Antibody Fv variants against a Methanobacteriaceae protein adenylyltransferase

The starting design is an antibody Fv that sits across a helix and a neighbouring strand of a protein adenylyltransferase from Methanobacteriaceae. All structures and binding outcomes here are computed predictions, not measurements.

Target sequence: MQVLDLIKEHEQEIKDKYSVTKIGVFGSYARGEEKESSDVDVLVEFDEATYHNFIELIFFLEKLLDKKVDLVTTTGLSPYMKPTVEKEVLWCE

Starting design: VH: EVQLVQSGAEVKKPGSSVKVSCKASGGTLRNVLISWVRQAPGQGLEWMGVIGPSRGFINYAQKFQGRVTITADESTSTAYMELSSLRSEDTAVYYCARAIDYSMAFDYWGQGTLVTVSS VL: NFMLTQPHSVSESPGKTVTISCTRSSGSIGDEPVQWYQQRPGSAPTTVIYENDKRLSGVPDRFSGSIDSSSNSASLTISGLKTEDEADYYCQSFDESADSMVFGGGTKLTVL

Structure prediction before any mutation:
């Protein structure tokens, strides 16, 4: 899918600039159910989660994808959503 | 139109704790960042910390680390700030503020909550 | 860690122009965006300028922001001063090394 491919092309830059260890797509884009107006759900794991890195990664991804991005950390998944998201997430590796 | 409505003024004794609430009205806390900022009488603004409830992100200013706890309840669209081991110098108006997308600036501020710490 | 220094007070007559400075003590003012907030007596702050020079929706265009690297400072400029502009003004930026927001000490604007 185009969204995942774009993120994959910049994966090393994302890891280096924002202290990211893992990044992937979940939600409607992972299921192929997205609409033109759909936000892109992105799951991320940081080595060092700082306010600067969190905000700047959102900004970077929204510019890269030309879409709104819902950035969620692995620790931010609710207990009810975690099993579903973990099964559907498409990691960039 | 989003409004941030805070809990009412409180009078506390030294050594106690206070918990201030901040409810998003006409909007949600989903996919937003909420900061807490305080202002002592006649003084300037001081950032305390930030929470992104649906994003699993929390960060505290170093000065308040260990005394401040910021939480949120997404089901009620309410953020909370708790400050423990209160001292007289913690007397201030406490504000919540919502971050602007793509920015570390705020677009909406709560009305403020006066916390008075006196014996 | 850096501080943002503002003059304690400034004053000017209605219809004139005032500039409020915000000087960064270390590192470059251009490293992080600067915001400006207005606070009228007894009220919560409101945002005037964000990202150095962008006005929040509803803010009159007589408010403008700028950055000057040579003096390592940001400025809020208010032209055509009105008595309703009398307020405290705060600059704010972000300290990456402390991972925290920094506010200037505030400037009381008096409109004579």
């Amino acid at each position: 899918m185009q969204v995942l491919d774009l993120i994959k092309e910049h994966e090393q830059e994302i890891k280096d600039k924002y202290s990211v260890t893992k990044i992937g797509v979940f939600g409607s884009y992972a299921r192929g159910e997205e609409k033109e107006s759909s936000d892109v759900d992105v799951l991320v794991e940081f080595d060092e989660a700082t306010y600067h890195n969190f905000i700047e990664l959102i900004f970077f991804l929204e510019k890269l994808l030309d879409k709104k991005v819902d950035l969620v950390t692995t620790t931010g998944l609710s207990p009810y959503m975690k099993p579903t998201v973990e099964k559907e997430v498409l990691w960039c590796e | 139109e989003v409004q941030l409505v805070q809990s009412g003024a409180e009078v506390k004794k030294p050594g106690s704790s206070v918990k201030v609430s901040c409810k998003a009205s006409g909007g949600t806390l989903r996919n937003v960042l909420i900061s807490w900022v305080r202002q002592a009488p006649g003084q300037g603004l001081e950032w305390m910390g930030v929470i992104g409830p649906s994003r699993g992100f929390i960060n505290y200013a170093q000065k308040f680390q260990g005394r401040v706890t910021i939480t949120a309840d997404e089901s009620t669209s309410t953020a909370y700030m708790e400050l423990s081991s209160l001292r007289s110098e913690d007397t201030a108006v406490y504000y919540c503020a919502r971050a602007i997308d793509y920015s570390m600036a705020f677009d909406y501020w709560g009305q403020g909550t006066l916390v008075t710490v006196s014996s | 860690n850096f501080m943002l220094t503002q003059p304690h007070s400034v004053s000017e007559s209605p219809g004139k122009t005032v500039t409020i400075s915000c000087t960064r003590s270390s590192g470059s003012i251009g490293d992080e965006p600067v915001q400006w907030y207005q606070q009228r007596p007894g009220s919560a702050p409101t945002t005037v300028i964000y990202e150095n020079d962008k006005r929040l929706s509803g803010v009159p265009d007589r408010f403008s922001g700028s950055i000057d690297s040579s003096s390592n400072s940001a400025s809020l400029t208010i032209s055509g001063l009105k008595t309703e502009d009398e307020a405290d003004y705060y600059c704010q930026s972000f300290d990456e090394s402390a991972d925290s927001m920094v506010f200037g000490g505030g400037t009381k604007l008096t409109v004579l």

Residues are numbered sequentially along each chain, not by an antibody scheme. The interface centres on target Tyr51, which is surrounded by VH Leu33, Trp47, Val50 and Phe57 and by VL Phe94, Asp99 and Met101. CDR-H3 lies further along the same helix, while VH Arg55 and Gly56 in CDR-H2 hydrogen-bond through their backbone to target Thr73 on the strand.

Trial 1 is VH Ser35Phe + Phe57Gln. Ser35 has no lasting contact with the target, whereas Phe57 in CDR-H2 rests against target Ala49, Thr50, Tyr51 and Phe54. In the predictions, the pair appears to compromise binding severely. The variant has no reliable pose. Losing the aromatic contact or crowding position 35 could each be responsible.

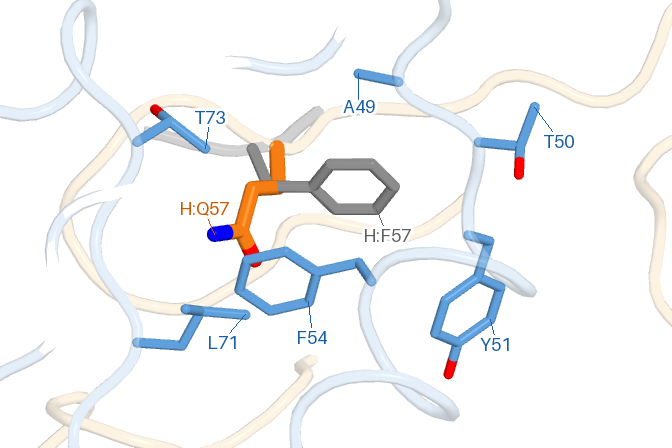
VH Phe57Gln laid onto the earlier pose, with the old side chain gray, the new one orange and target residues, including Thr50, Tyr51 and Phe54, blue. The close-ups each come from a single predicted structure, whose polar contacts are dashed; the text counts only contacts that most of the models share.

Trial 2 is VH Phe57Leu, replacing the same ring on target Ala49, Thr50, Tyr51 and Phe54. The variant's predicted grip on the target is looser than before. Its contacts are uncertain, but leucine is also hydrophobic, so the size and flat face of phenylalanine probably matter beside the two target rings.

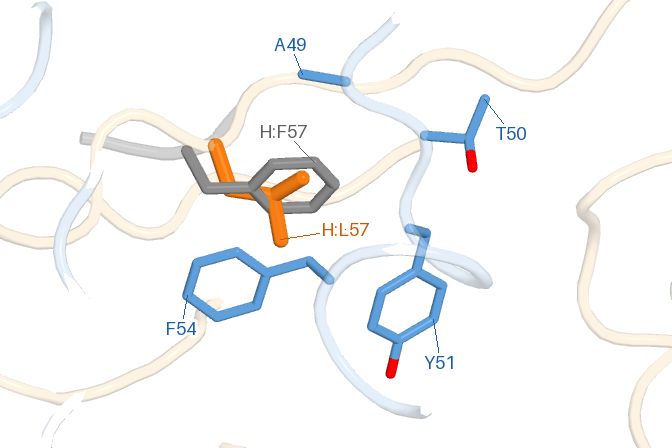
VH Phe57Leu with target Ala49, Thr50, Tyr51 and Phe54.

Trial 3 is VH Met104Val + VL Asp99Ser. Met104 in CDR-H3 touches target Ile55. Asp99 in CDR-L3 lies against target Thr50 and Tyr51 and hydrogen-bonds to the backbone of Tyr51 and His52. Carrying both edits, the binder forms a modelled interaction far weaker than that of the best design so far. No dependable pose emerges. A carboxylate suits the exposed backbone amides at the start of a helix, so losing Asp99 is a plausible cause, though it is not isolated.

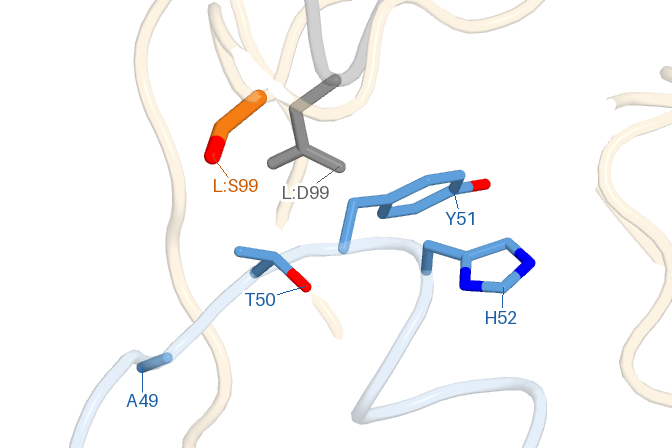
VL Asp99Ser with target Ala49, Thr50, Tyr51 and His52.

Trial 4 is VH Leu33Trp + Tyr102Val. Leu33 in CDR-H1 contacts target Tyr51 and Ile55, and Tyr102 in CDR-H3 contacts target Glu62. If these edits were made, binding would be expected to suffer badly. The variant cannot be placed with confidence. Tryptophan may overfill the space beside Tyr51, but the valine could also contribute.

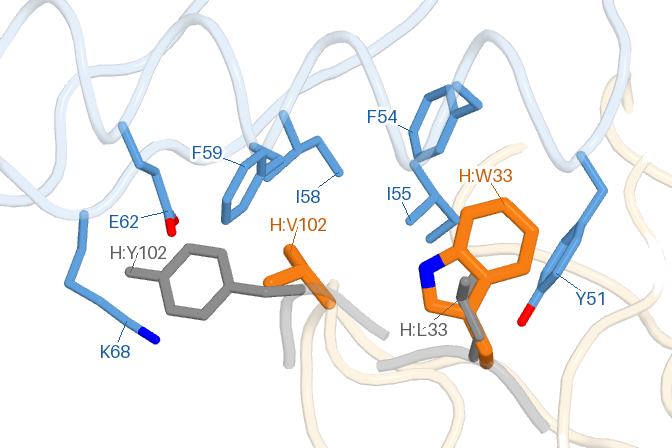
VH Leu33Trp + Tyr102Val with target residues including Tyr51, Ile55, Ile58 and Glu62.

Trial 5 is VH Ser35Met, at a serine that makes no consistent target contact. The edit appears to weaken computed binding greatly. There is no trustworthy pose to explain this. Position 35 usually faces the junction of VH and VL, so methionine, like phenylalanine earlier, may displace the residues that cradle target Tyr51.

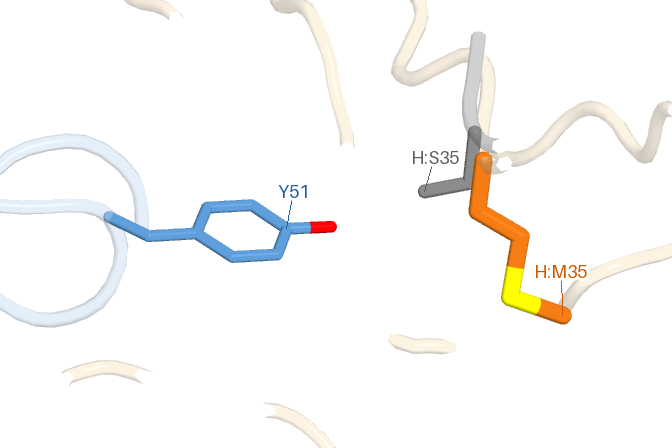
VH Ser35Met laid onto the earlier pose, with target Tyr51.

Trial 6 is VH Arg55Leu + Gly56Glu. Arg55 leans on target Phe54, and both residues bond through their backbone to target Thr73. This variant's modelled grip is much looser than before. Its position on the target is unresolved. Either edit might disturb the loop shape that presents the CDR-H2 backbone to the strand.

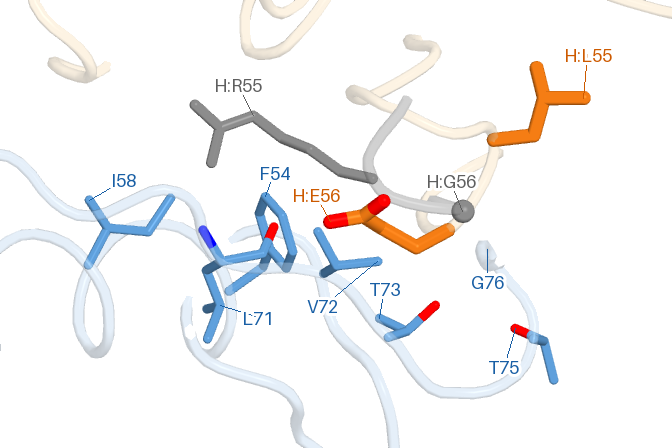
VH Arg55Leu + Gly56Glu laid onto the earlier pose, with target residues including Phe54, Val72 and Thr73.

Trial 7 is VH Ser103Arg + Met104Val, both in CDR-H3. Ser103 has no regular partner on the target, and Met104 touches target Ile55. With these edits, the predicted interaction is weaker than that of the best design so far, which is still the start. No clear pose results. The bulky arginine or the branched, nonpolar valine may fit poorly, and their effects cannot be separated.

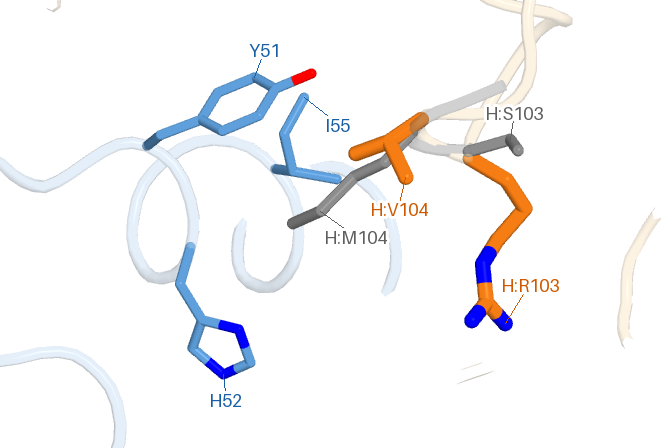
VH Ser103Arg + Met104Val with target Tyr51, His52 and Ile55.

Trial 8 is VH Ser54Gly, at a CDR-H2 serine that only grazes target Val72 and Gly76. If this edit were made, binding would be expected to improve, and it is carried forward. Glycine grazes the same residues, so contacts do not explain the gain. Its backbone freedom may let the loop turn with less strain.

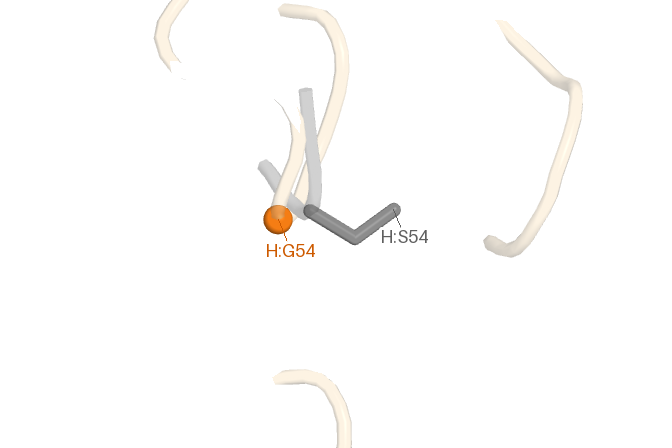
VH Ser54Gly, with no target residue near enough to be drawn.

Trial 9 applies VH Phe57Leu to the design carrying VH Gly54, where the ring covers target Thr50, Tyr51 and Phe54. According to the predictions, the edit again compromises binding. The pose is once more uncertain, and the same result in both backgrounds supports a preference for an aromatic ring here.

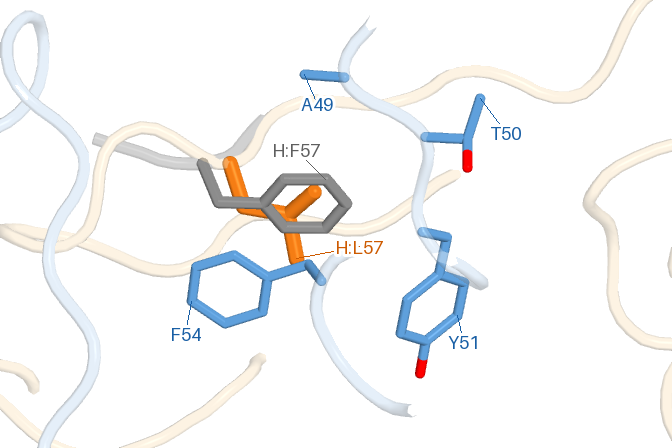
VH Phe57Leu beside target Ala49, Thr50, Tyr51 and Phe54.

Trial 10 is VH Leu33Trp + VL Asp99His. Leu33 touches target Tyr51 and Ile55, while Asp99 contacts target Thr50 and Tyr51 and bonds to the backbone of Tyr51 and His52. The variant's computed grip is far looser than before. No new contacts can be assigned. Crowding by tryptophan and loss of the carboxylate at the helix start are both plausible, but neither is tested alone.

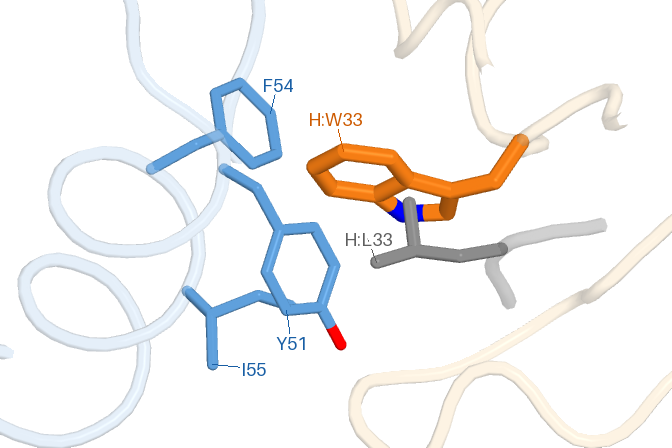
VH Leu33Trp with target Tyr51, Phe54 and Ile55.

Trial 11 is VH Tyr102Asn. In the best design so far, this tyrosine rests on target Ile58. Carrying asparagine, the binder forms a much stronger predicted interaction, and the edit is kept. Asn102 fits against target Ile58 and Phe59, and VH Asn59 gains a hydrogen bond to the backbone of target Ala49. Meanwhile VH Leu33 leaves target Tyr51 and Ile55, and VH Arg55 loses part of its hydrogen bonding to target Thr73. These scattered changes suggest that the smaller side chain lets the Fv settle differently on the helix.

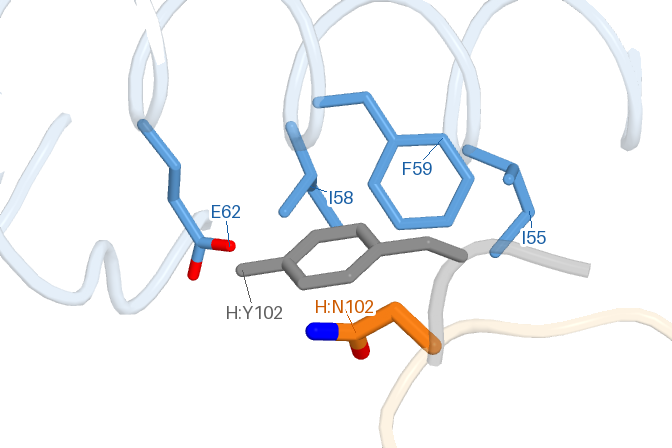
VH Tyr102Asn with target Ile55, Ile58, Phe59 and Glu62.

Trial 12 is VH Asn102Ser, shortening the side chain that meets target Ile58 and Phe59. Were it made, binding would be expected to weaken. Serine only brushes target Ile55, Ile58 and Glu62, and the bond from VH Asn59 to target Ala49 disappears. Serine is probably too short to fill the space.

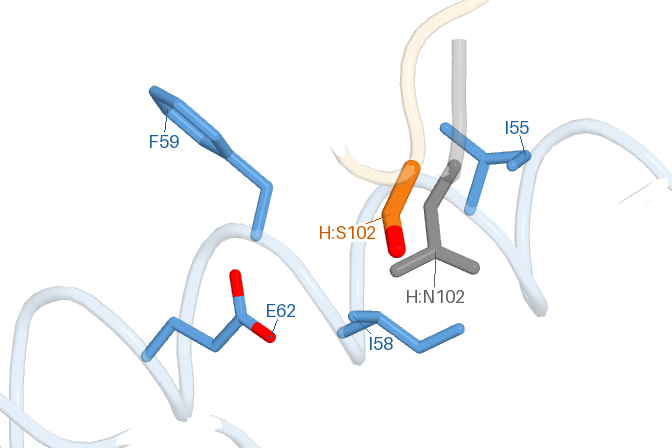
VH Asn102Ser with target Ile55, Ile58, Phe59 and Glu62.

Trial 13 is VH Met104Thr + VL Glu96Val. Met104 now touches target Tyr51 and Ile55, and Glu96 in CDR-L3 lies against target His52 and hydrogen-bonds to it. As modelled, the pair appears to boost binding, and both edits are carried forward. Thr104 keeps the Tyr51 contact, and Val96 touches His52 without the hydrogen bond. VH Leu33 returns to target Tyr51 and the VH Ser103 backbone bonds to that tyrosine, while VH Asn59 loses its bond to target Ala49. A closer fit around Tyr51 may explain the gain, but neither edit can be credited alone.

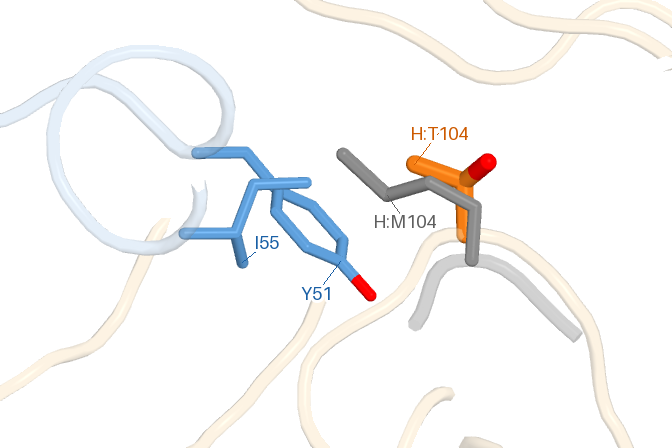
VH Met104Thr with target Tyr51 and Ile55.

Trial 14 is VH Asn102Gly, removing the side chain that sits on target Ile58. The variant's predicted grip is looser than before. Glycine makes only glancing contact with target Ile55, Ile58 and Phe59. VH Leu33 shifts from target Tyr51 to Ile55, and VH Ser103 loses its bond to Tyr51, although VH Asn59 now touches that tyrosine and VH Arg55 regains a backbone bond to target Thr73. As with serine, there seems to be too little side chain to support the loop on the helix.

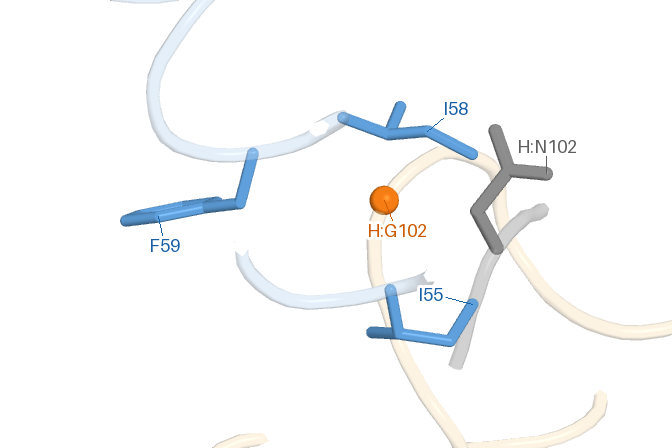
VH Asn102Gly with target Ile55, Ile58 and Phe59.

Trial 15 is VH Gly56Arg, at the glycine whose backbone bonds to target Thr73. With arginine, the computed interaction is weaker than that of the best design so far. That bond survives, the side chain reaches target Val72, Gly76 and Met81, and VH Asn59 bonds to the backbone of target Ala49 again. The added contacts do not explain the loss. The turn may favor glycine, which would also fit the earlier glutamate variant.

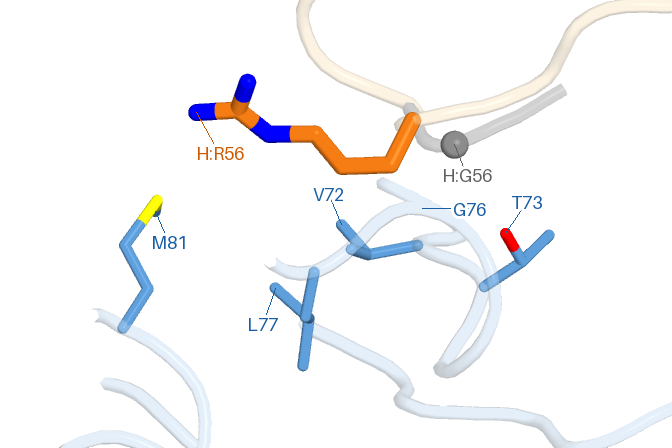
VH Gly56Arg with target Val72, Thr73, Gly76, Leu77 and Met81.

The best design overall comes from trial 13 and carries VH Ser54Gly + Tyr102Asn + Met104Thr + VL Glu96Val. It is predicted to bind far better than the start, with a confidently modelled interface.

Final design: VH: EVQLVQSGAEVKKPGSSVKVSCKASGGTLRNVLISWVRQAPGQGLEWMGVIGPGRGFINYAQKFQGRVTITADESTSTAYMELSSLRSEDTAVYYCARAIDNSTAFDYWGQGTLVTVSS VL: NFMLTQPHSVSESPGKTVTISCTRSSGSIGDEPVQWYQQRPGSAPTTVIYENDKRLSGVPDRFSGSIDSSSNSASLTISGLKTEDEADYYCQSFDVSADSMVFGGGTKLTVL

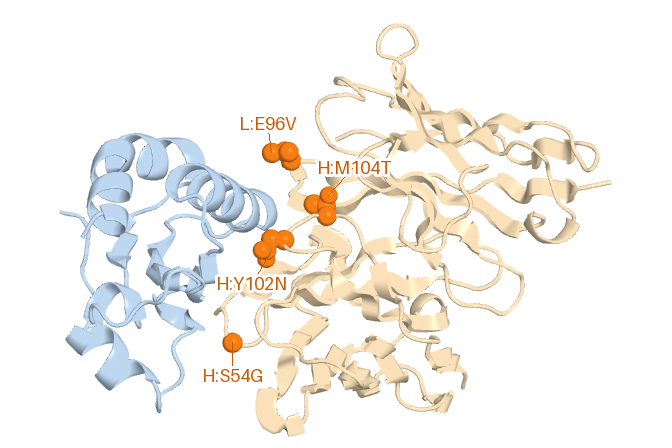
The final complex, with the target pale blue, the binder pale orange and side chains that differ from the start as orange spheres.

The predictions favor a binder that encloses target Tyr51 in hydrophobic side chains, with an aromatic ring at VH 57 that also reaches target Phe54. They favor glycines at VH 54 and 56, in the loop whose backbone meets target Thr73, and a mid-sized asparagine at VH 102 against target Ile58. On the evidence of paired edits only, they also favor aspartate at VL 99 for the start of the helix, leucine at VH 33, and threonine at VH 104 together with valine at VL 96 beside target His52. The choices to avoid are bulk at VH 35 or 56, loss of the ring at VH 57, and either a large tyrosine or a very small residue at VH 102.